# Reading substitutions in a minibinder for lipoate–protein ligase

The target is lipoate–protein ligase from Alcaligenes.

Target sequence: MHAEYKVPGGKLVVIDLDVKDHMIEQARLSGDFFLEPPEALSLINQALQGLSVNSSAEEIAAHVSRALPKDIEMFGLDPQAIGVVVRRALA

Starting minibinder sequence: SEILKKRAFKKALDLMKEVPPNYKILKIELLKPVPTKYGITYSFYFTLSKGNRGHVYIRIHYHELFNPDYNQ

The two are predicted to dock like this:
């Protein structure tokens, strides 16, 4: 499953999902964004694993936000954008 | 290809100009590109002046190769 979301201001967020048993089995986030530290990407992908395919964009965003350390830096990406693009891929 | 790599590199540099607090870039490392069904993902590791390290992802979509503005 695949979706793209261009955040207002021109930044691109892309998601590829593998779904099994009505849950996200694997997620691969990509696009045009900056993450510090670099390990934040794997944390986001891990946070998406096991989420129900019926999750709302807002539920997905909240789950990702809770799973991330408070000291990470994101630019061109935020948990809300992740929620939108994942919901689009599941639709 | 070298065209897609150069485009991804330029996109990565332009993105870094926008990231507060306008980091000074000390080193750039390109990781192995990852081809996907829809395009190629380029990953750049940046060593920055604050002693931290950043990671920039740039996705170049295959349909961008057929965009008239891209081929000019």
């Amino acid at each position: 499953m695949h979706a793209e979301y261009k955040v207002p201001g021109g930044k691109l967020v892309v998601i590829d999902l593998d779904v099994k048993d009505h849950m996200i089995e694997q997620a691969r986030l990509s696009g045009d964004f900056f993450l510090e530290p670099p390990e934040a990407l794997s944390l986001i992908n891990q946070a998406l694993q096991g989420l129900s395919v019926n999750s709302s964009a807002e539920e997905i965003a909240a789950h990702v936000s809770r799973a991330l350390p408070k000291d990470i830096e994101m630019f061109g990406l935020d948990p809300q954008a992740i929620g939108v693009v994942v919901r689009r891929a599941l639709a | 290809s070298e065209i897609l790599k150069k485009r991804a590199f330029k996109k990565a540099l332009d993105l870094m100009k926008e990231v507060p607090p306008n980091y000074k870039i000390l080193k750039i490392e390109l990781l192995k590109p990852v081809p996907t069904k829809y395009g190629i993902t380029y990953s750049f590791y940046f060593t920055l002046s604050k002693g931290n390290r950043g990671h920039v992802y740039i996705r170049i979509h295959y349909h961008e190769l057929f965009n008239p503005d891209y081929n000019q």

Every structure and binding effect described here is a computed estimate, plausible perhaps, but never measured.

## 1. I58H

I58H, in the binder's fourth strand, is predicted to be damaging relative to the starting design, which remains the baseline. Neither version docks convincingly, so contacts cannot explain the result. Isoleucine branches at its β-carbon, a shape that favors strands, and histidine may give up that benefit.

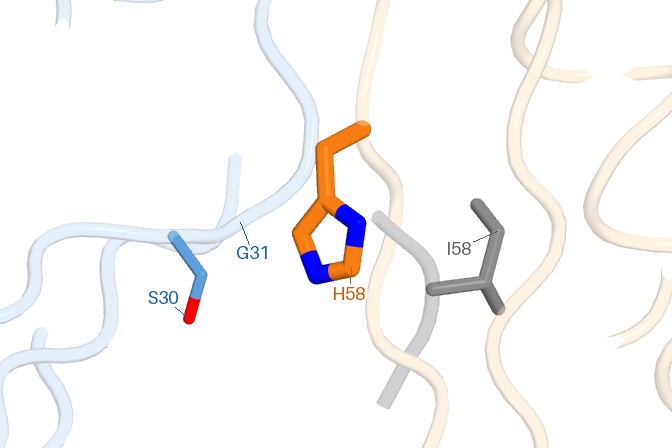
I58H near target S30 and G31, with the old binder overlaid on the new pose, the old side chain gray, the new one orange and target residues blue. Throughout, dashed lines are the polar contacts of just the one model drawn; the text goes by what most predictions agree on, which may be fewer bonds.

## 2. Y23Q

The loop substitution Y23Q is also predicted to be damaging. It trades an aromatic ring for a flexible amide, but with the binder's placement uncertain before and after, no particular interaction can be blamed.

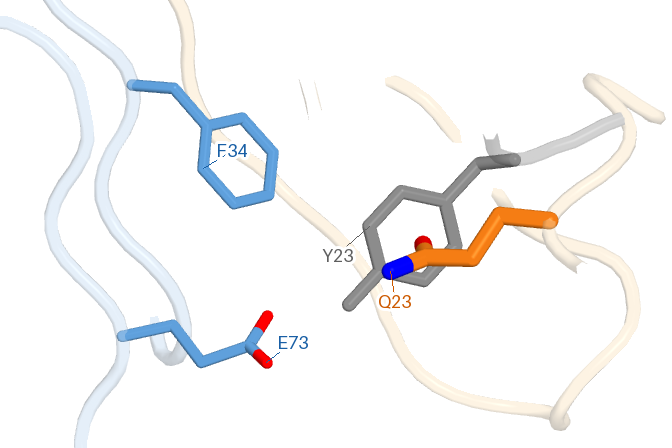
Y23Q beside target F34 and E73.

## 3. V19L

For V19L, in the binder's first helix, the predicted effect is damaging. Leucine generally suits helices better than valine, so helix preference alone is a poor guide here. Docking remains unresolved, and V19 stays.

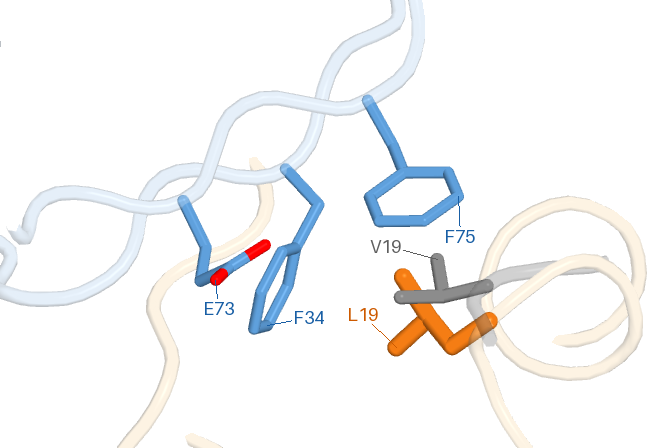
V19L with target F34, E73 and F75.

## 4. I58V

Shortening the strand residue with I58V is predicted to be damaging. There is again no reliable complex to inspect. Valine keeps the β-branch, which suggests that the position depends on isoleucine's size as well as its branching.

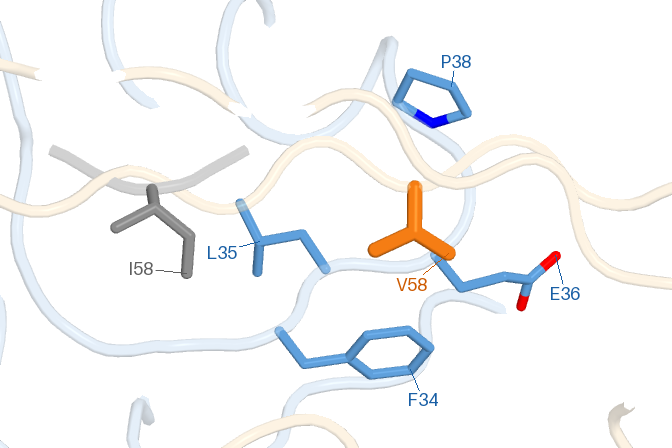
I58V near target F34, L35, E36 and P38, with the old binder overlaid on the new pose.

## 5. L15K

L15K is predicted to be damaging and is set aside. It puts a charge in place of a hydrophobic side chain on the binder's helix. Losing nonpolar surface could matter, although neither design sits on the target clearly enough to show how.

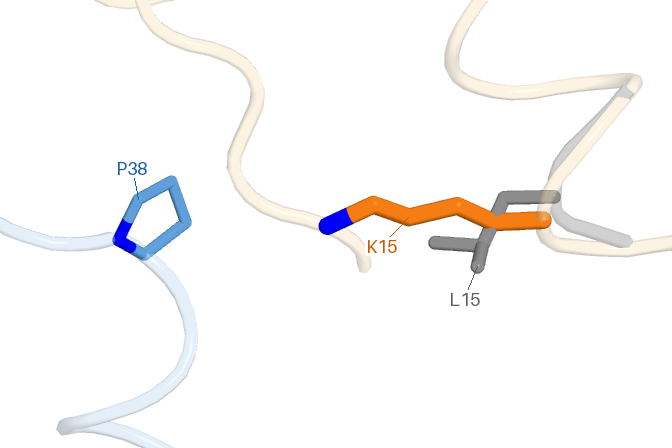
L15K near target P38, with the old binder superimposed on the new pose.

## 6. L15W

At the same position, L15W is predicted to be damaging too, and the binding arrangement stays uncertain. Since both lysine and tryptophan fall short, leucine may offer a useful combination of hydrophobicity and moderate size.

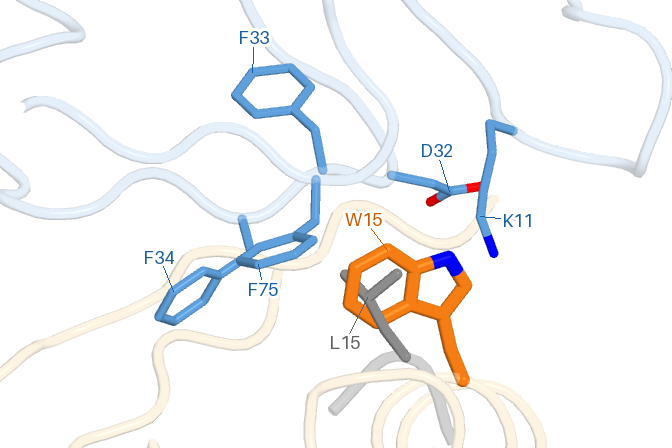
L15W among target K11, D32, F33, F34 and F75.

## 7. T41S

T41S, in the binder's third strand, is predicted to be advantageous and becomes the baseline. The binder now takes up a well-defined position, with its S41 just grazing target S30.

Serine keeps threonine's hydroxyl and drops its methyl group, which might ease the approach to the target's strand. So faint a contact does not explain the gain by itself.

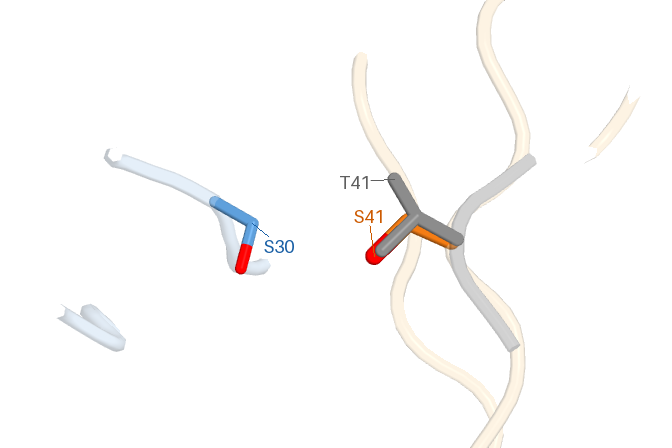
T41S next to target S30.

## 8. H61Y

H61Y is predicted to be tolerated, with essentially no change, so the baseline keeps histidine. Binder H61, on the fourth strand, hydrogen-bonds to target E4. Tyrosine preserves that bond and also rests against target E4 and L12. The shared polar interaction may matter more than the added surface.

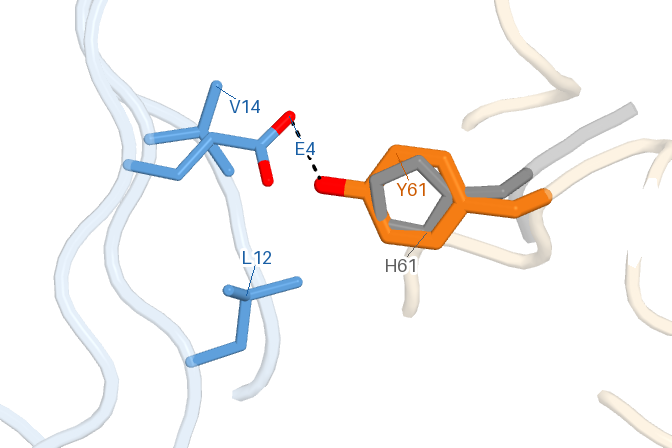
H61Y with target E4, L12 and V14.

## 9. M16E

The prediction for M16E is severely damaging. In the baseline, M16 reaches from the binder's helix to lie against target F34; with glutamate, the binder no longer has a dependable placement at all. Methionine can mold itself to an aromatic ring, whereas a carboxylate is probably costly to bury there.

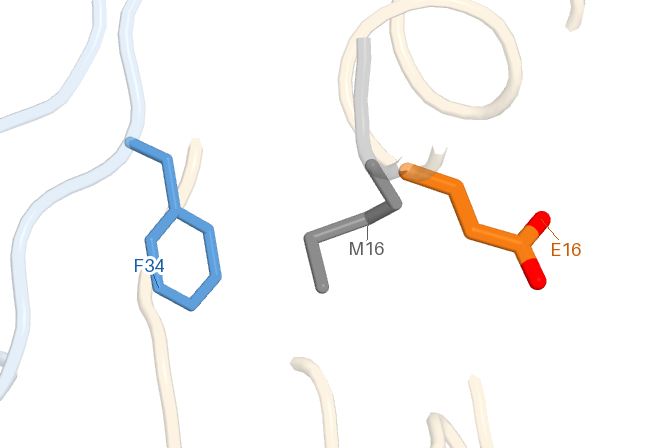
M16E beside target F34.

## 10. Y57N

Y57N is predicted to be advantageous and is carried forward. Binder Y57, on the fourth strand, pairs its backbone with that of target F33 and leans on target F33 and L41. Asparagine keeps the pairing and the F33 contact, gives up L41, touches target S30 and hydrogen-bonds to the backbone of target G31.

A short amide seems well suited to the exposed polar groups along a strand edge. Other contacts shift too: binder H55 now meets target L41, and binder L15 exchanges target F75 for D32.

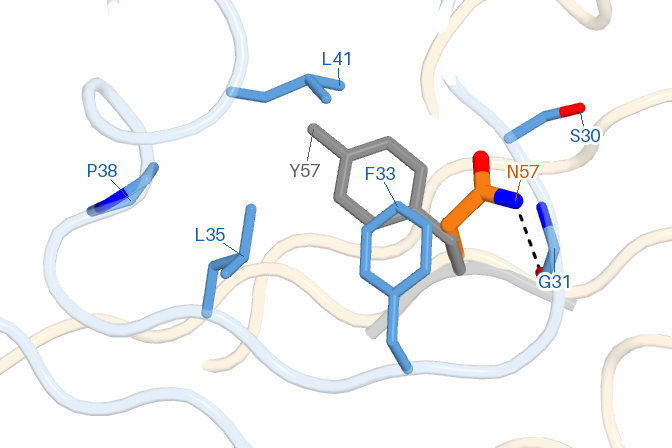
Y57N among target S30, G31, F33 and L41.

## 11. H55I

On the same strand, H55I is predicted to be advantageous, giving a new baseline. Both residues make a backbone hydrogen bond with target L35. Histidine lies against target P38 and L41, while isoleucine settles against L35 and P38. Binder L15 also regains target F75.

A compact, β-branched side chain plausibly steadies the paired strand while fitting the spot where the target's strand gives way to a helix.

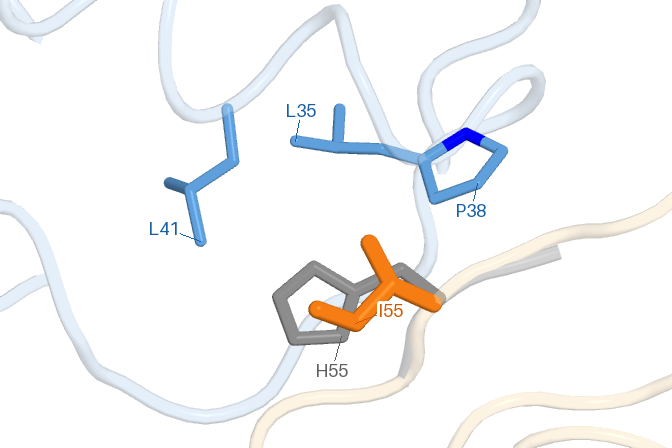
H55I with target L35, P38 and L41.

## 12. Y38S

Y38S is predicted to be tolerated, leaving the design about level, and is not adopted. The binder's loop tyrosine rests on target H2, whereas serine only brushes target H2 and E4. Elsewhere, binder N57 gains packing against target G31, and binder P20 loses target F75. The large ring appears dispensable despite its contact.

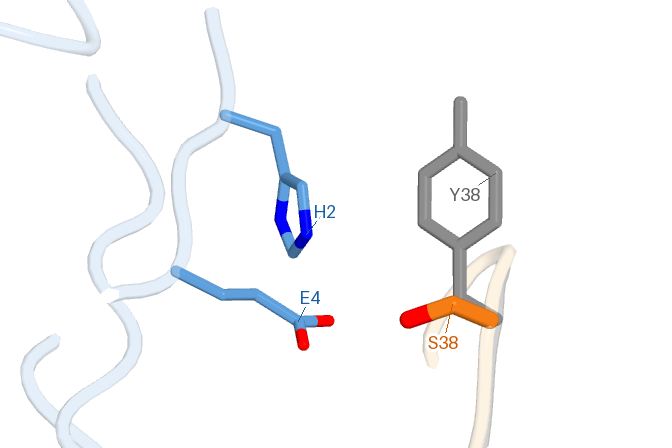
Y38S near target H2 and E4.

## 13. I58L

Exchanging isomers through I58L is predicted to be strongly damaging. Either residue pairs its backbone with target G31 and touches target D32. The only contact lost is between binder L15 and target D32, which hardly accounts for so large an effect.

With histidine and valine also unfavorable, a reasonable inference is that isoleucine's exact shape supports the binder's own packing. I58 stays.

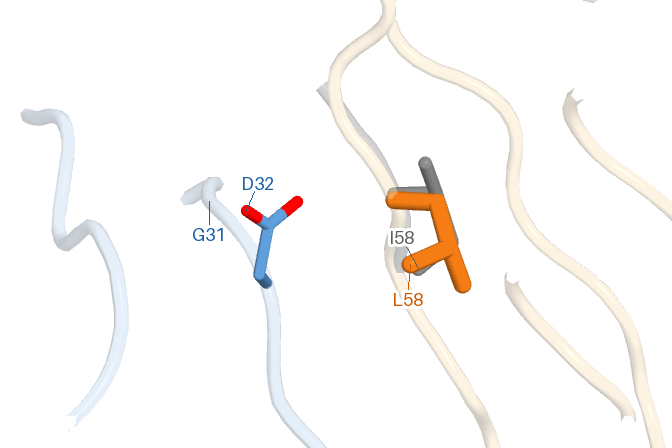
I58L beside target G31 and D32.

## 14. V56I

V56I adds a single carbon to the fourth strand and is predicted to be highly damaging. Valine and isoleucine both contact target F34, and binder L15 again loses target D32. These contacts leave the size of the penalty unexplained. Space around target F34, which the binder's helix also touches, may be too tight for the larger residue.

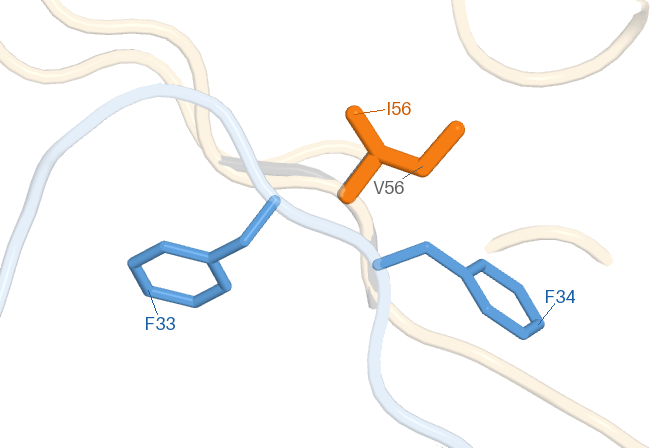
V56I with target F33 and F34.

## 15. L30A

Trimming the binder's first strand with L30A is predicted to be severely damaging. L30 has no persistent contact with the target, yet the alanine variant cannot be docked with confidence. The leucine probably helps hold the fold that presents the binding surface, so lack of target contact does not make a residue expendable.

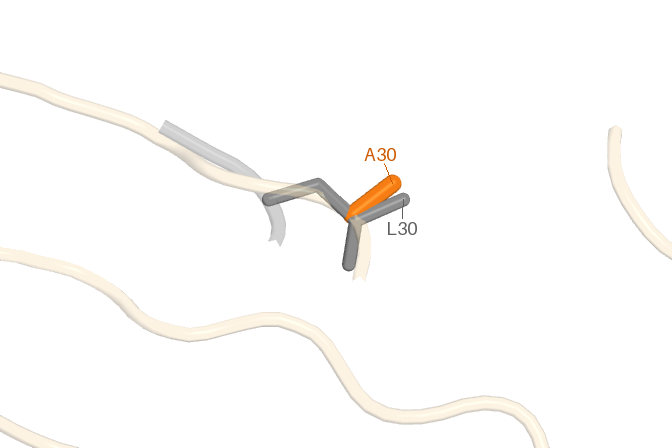
L30A, with the variant overlaid on the earlier design's pose and no target residue near enough to draw.

## 16. R59H

R59H is predicted to be advantageous and joins the baseline. On the fourth strand, arginine lies across target L12, V14 and G31 and hydrogen-bonds to target S30. Histidine gives up L12 and S30 but keeps V14 and G31, along with the bonds from its backbone to target G31 and D32. Binder K37 also comes against target H2.

A compact, mostly neutral ring may suit this rather nonpolar patch better than a long, charged chain, even though it touches less.

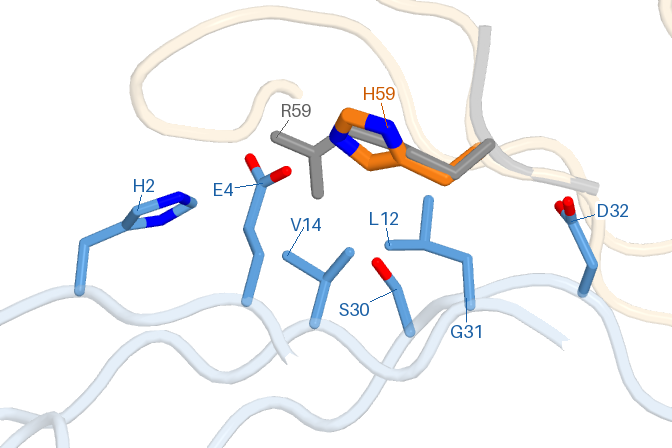
R59H among target H2, L12, V14, S30, G31 and D32.

## 17. E18Y+P20K+N52R

Together, E18Y+P20K+N52R are predicted to be advantageous, and all three are kept. In the binder's helix, E18 touches target F75 and forms a salt bridge with target K11; tyrosine retains only the F75 contact. In the following loop, P20 also rests on target F75, whereas lysine lies along target F34 and forms salt bridges with target E36 and E73. On the fourth strand, arginine turns N52's simple contact with target E36 into a salt bridge.

Meanwhile, binder L15 loses target D32, and binder Y23 loses both its packing with target F34 and its hydrogen bond to target E73. Positive charges plausibly complement these acidic target residues, but no single substitution can be credited.

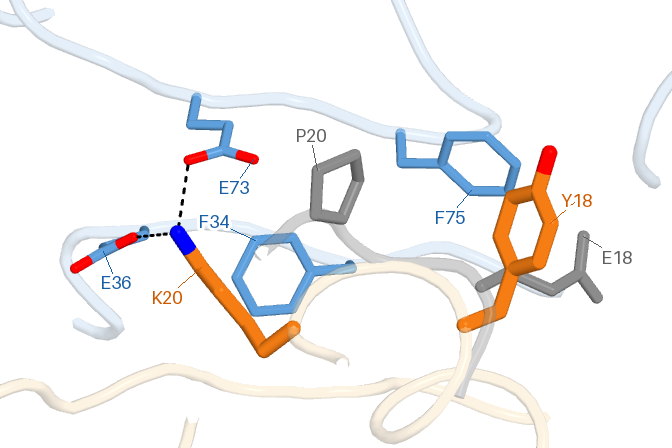
P20K and E18Y with target F34, E36, E73 and F75, the old binder overlaid on the new pose.

## 18. I55T

I55T is predicted to be tolerated, with no appreciable difference, and isoleucine remains. Threonine keeps the backbone bond with target L35 and the contact with target P38. It trades packing against L35 for a hydrogen bond to the backbone of P38. Both residues are β-branched, so shape may count for more here than hydrophobicity.

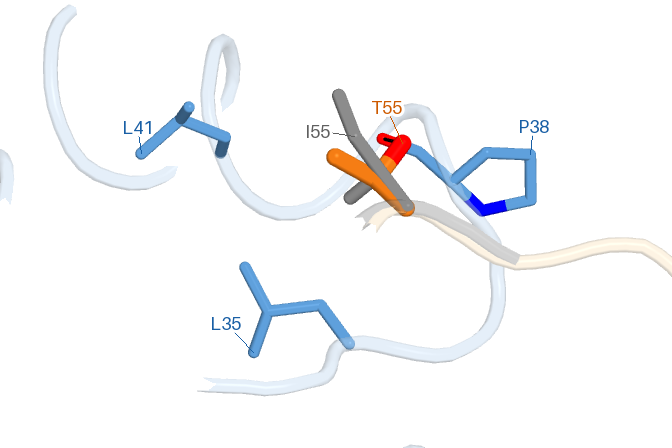
I55T near target L35, P38 and L41.

## 19. K37P

The loop substitution K37P is predicted to be tolerated but neutral, so the baseline stands. Proline still touches target H2, but the hydrogen bond from lysine's backbone to target D16 disappears, consistent with proline's lack of an amide hydrogen. Binder S41 and N57 also lose their hydrogen bonds to target S30, although N57 now packs against it. These polar contacts appear to be negotiable.

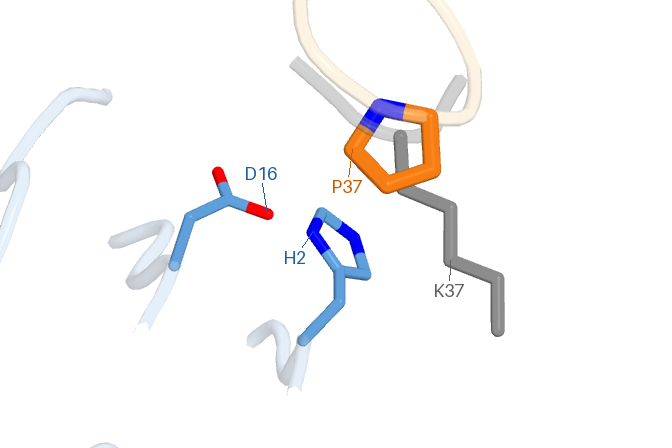
K37P beside target H2 and D16.

## The resulting design

The best design overall is variant 17, which carries E18Y+P20K+T41S+N52R+H55I+Y57N+R59H. It is predicted to be far better than the start, and its interface is modelled with confidence.

Final sequence: SEILKKRAFKKALDLMKYVKPNYKILKIELLKPVPTKYGISYSFYFTLSKGRRGIVNIHIHYHELFNPDYNQ

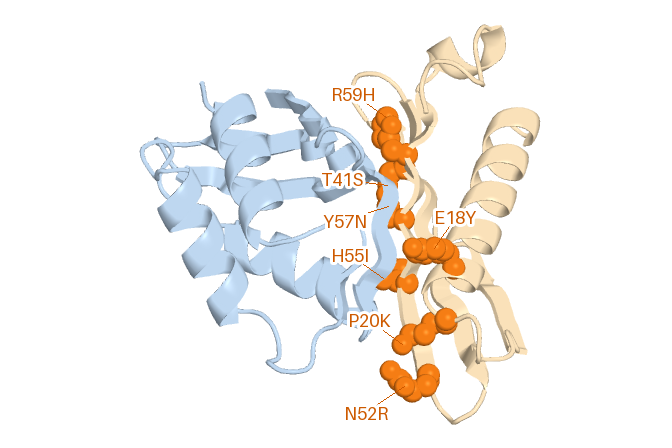
The whole final complex, with the target pale blue, the binder pale orange and side chains that differ from the start shown as orange spheres.

## What this target wants from a binder

The predictions favor a binder strand that pairs with the target's strand, joining the backbones of binder residues 55, 57, 58 and 59 to target L35, F33 and G31. Along it, they prefer a β-branched isoleucine or threonine at 55, valine at 56, a small hydrogen-bonding asparagine at 57, isoleucine at 58 and histidine over arginine at 59. Histidine or tyrosine at binder position 61 can bond to target E4, and serine is preferred at binder position 41, beside target S30.

They also favor nonpolar cover for target F33, F34 and F75, supplied from the binder's helix by L15, M16, Y18 and V19. Nearby, basic residues at binder positions 20 and 52 meet the acidic patch of target E36 and E73, although their benefit is seen only jointly with Y18.

The binder's loop positions 37 and 38 appear more forgiving. The changes to avoid, according to the predictions, are charge at binder positions 15 or 16, extra bulk at 15, 19 or 56, glutamine in place of Y23, truncation of L30, and even conservative replacements of I58.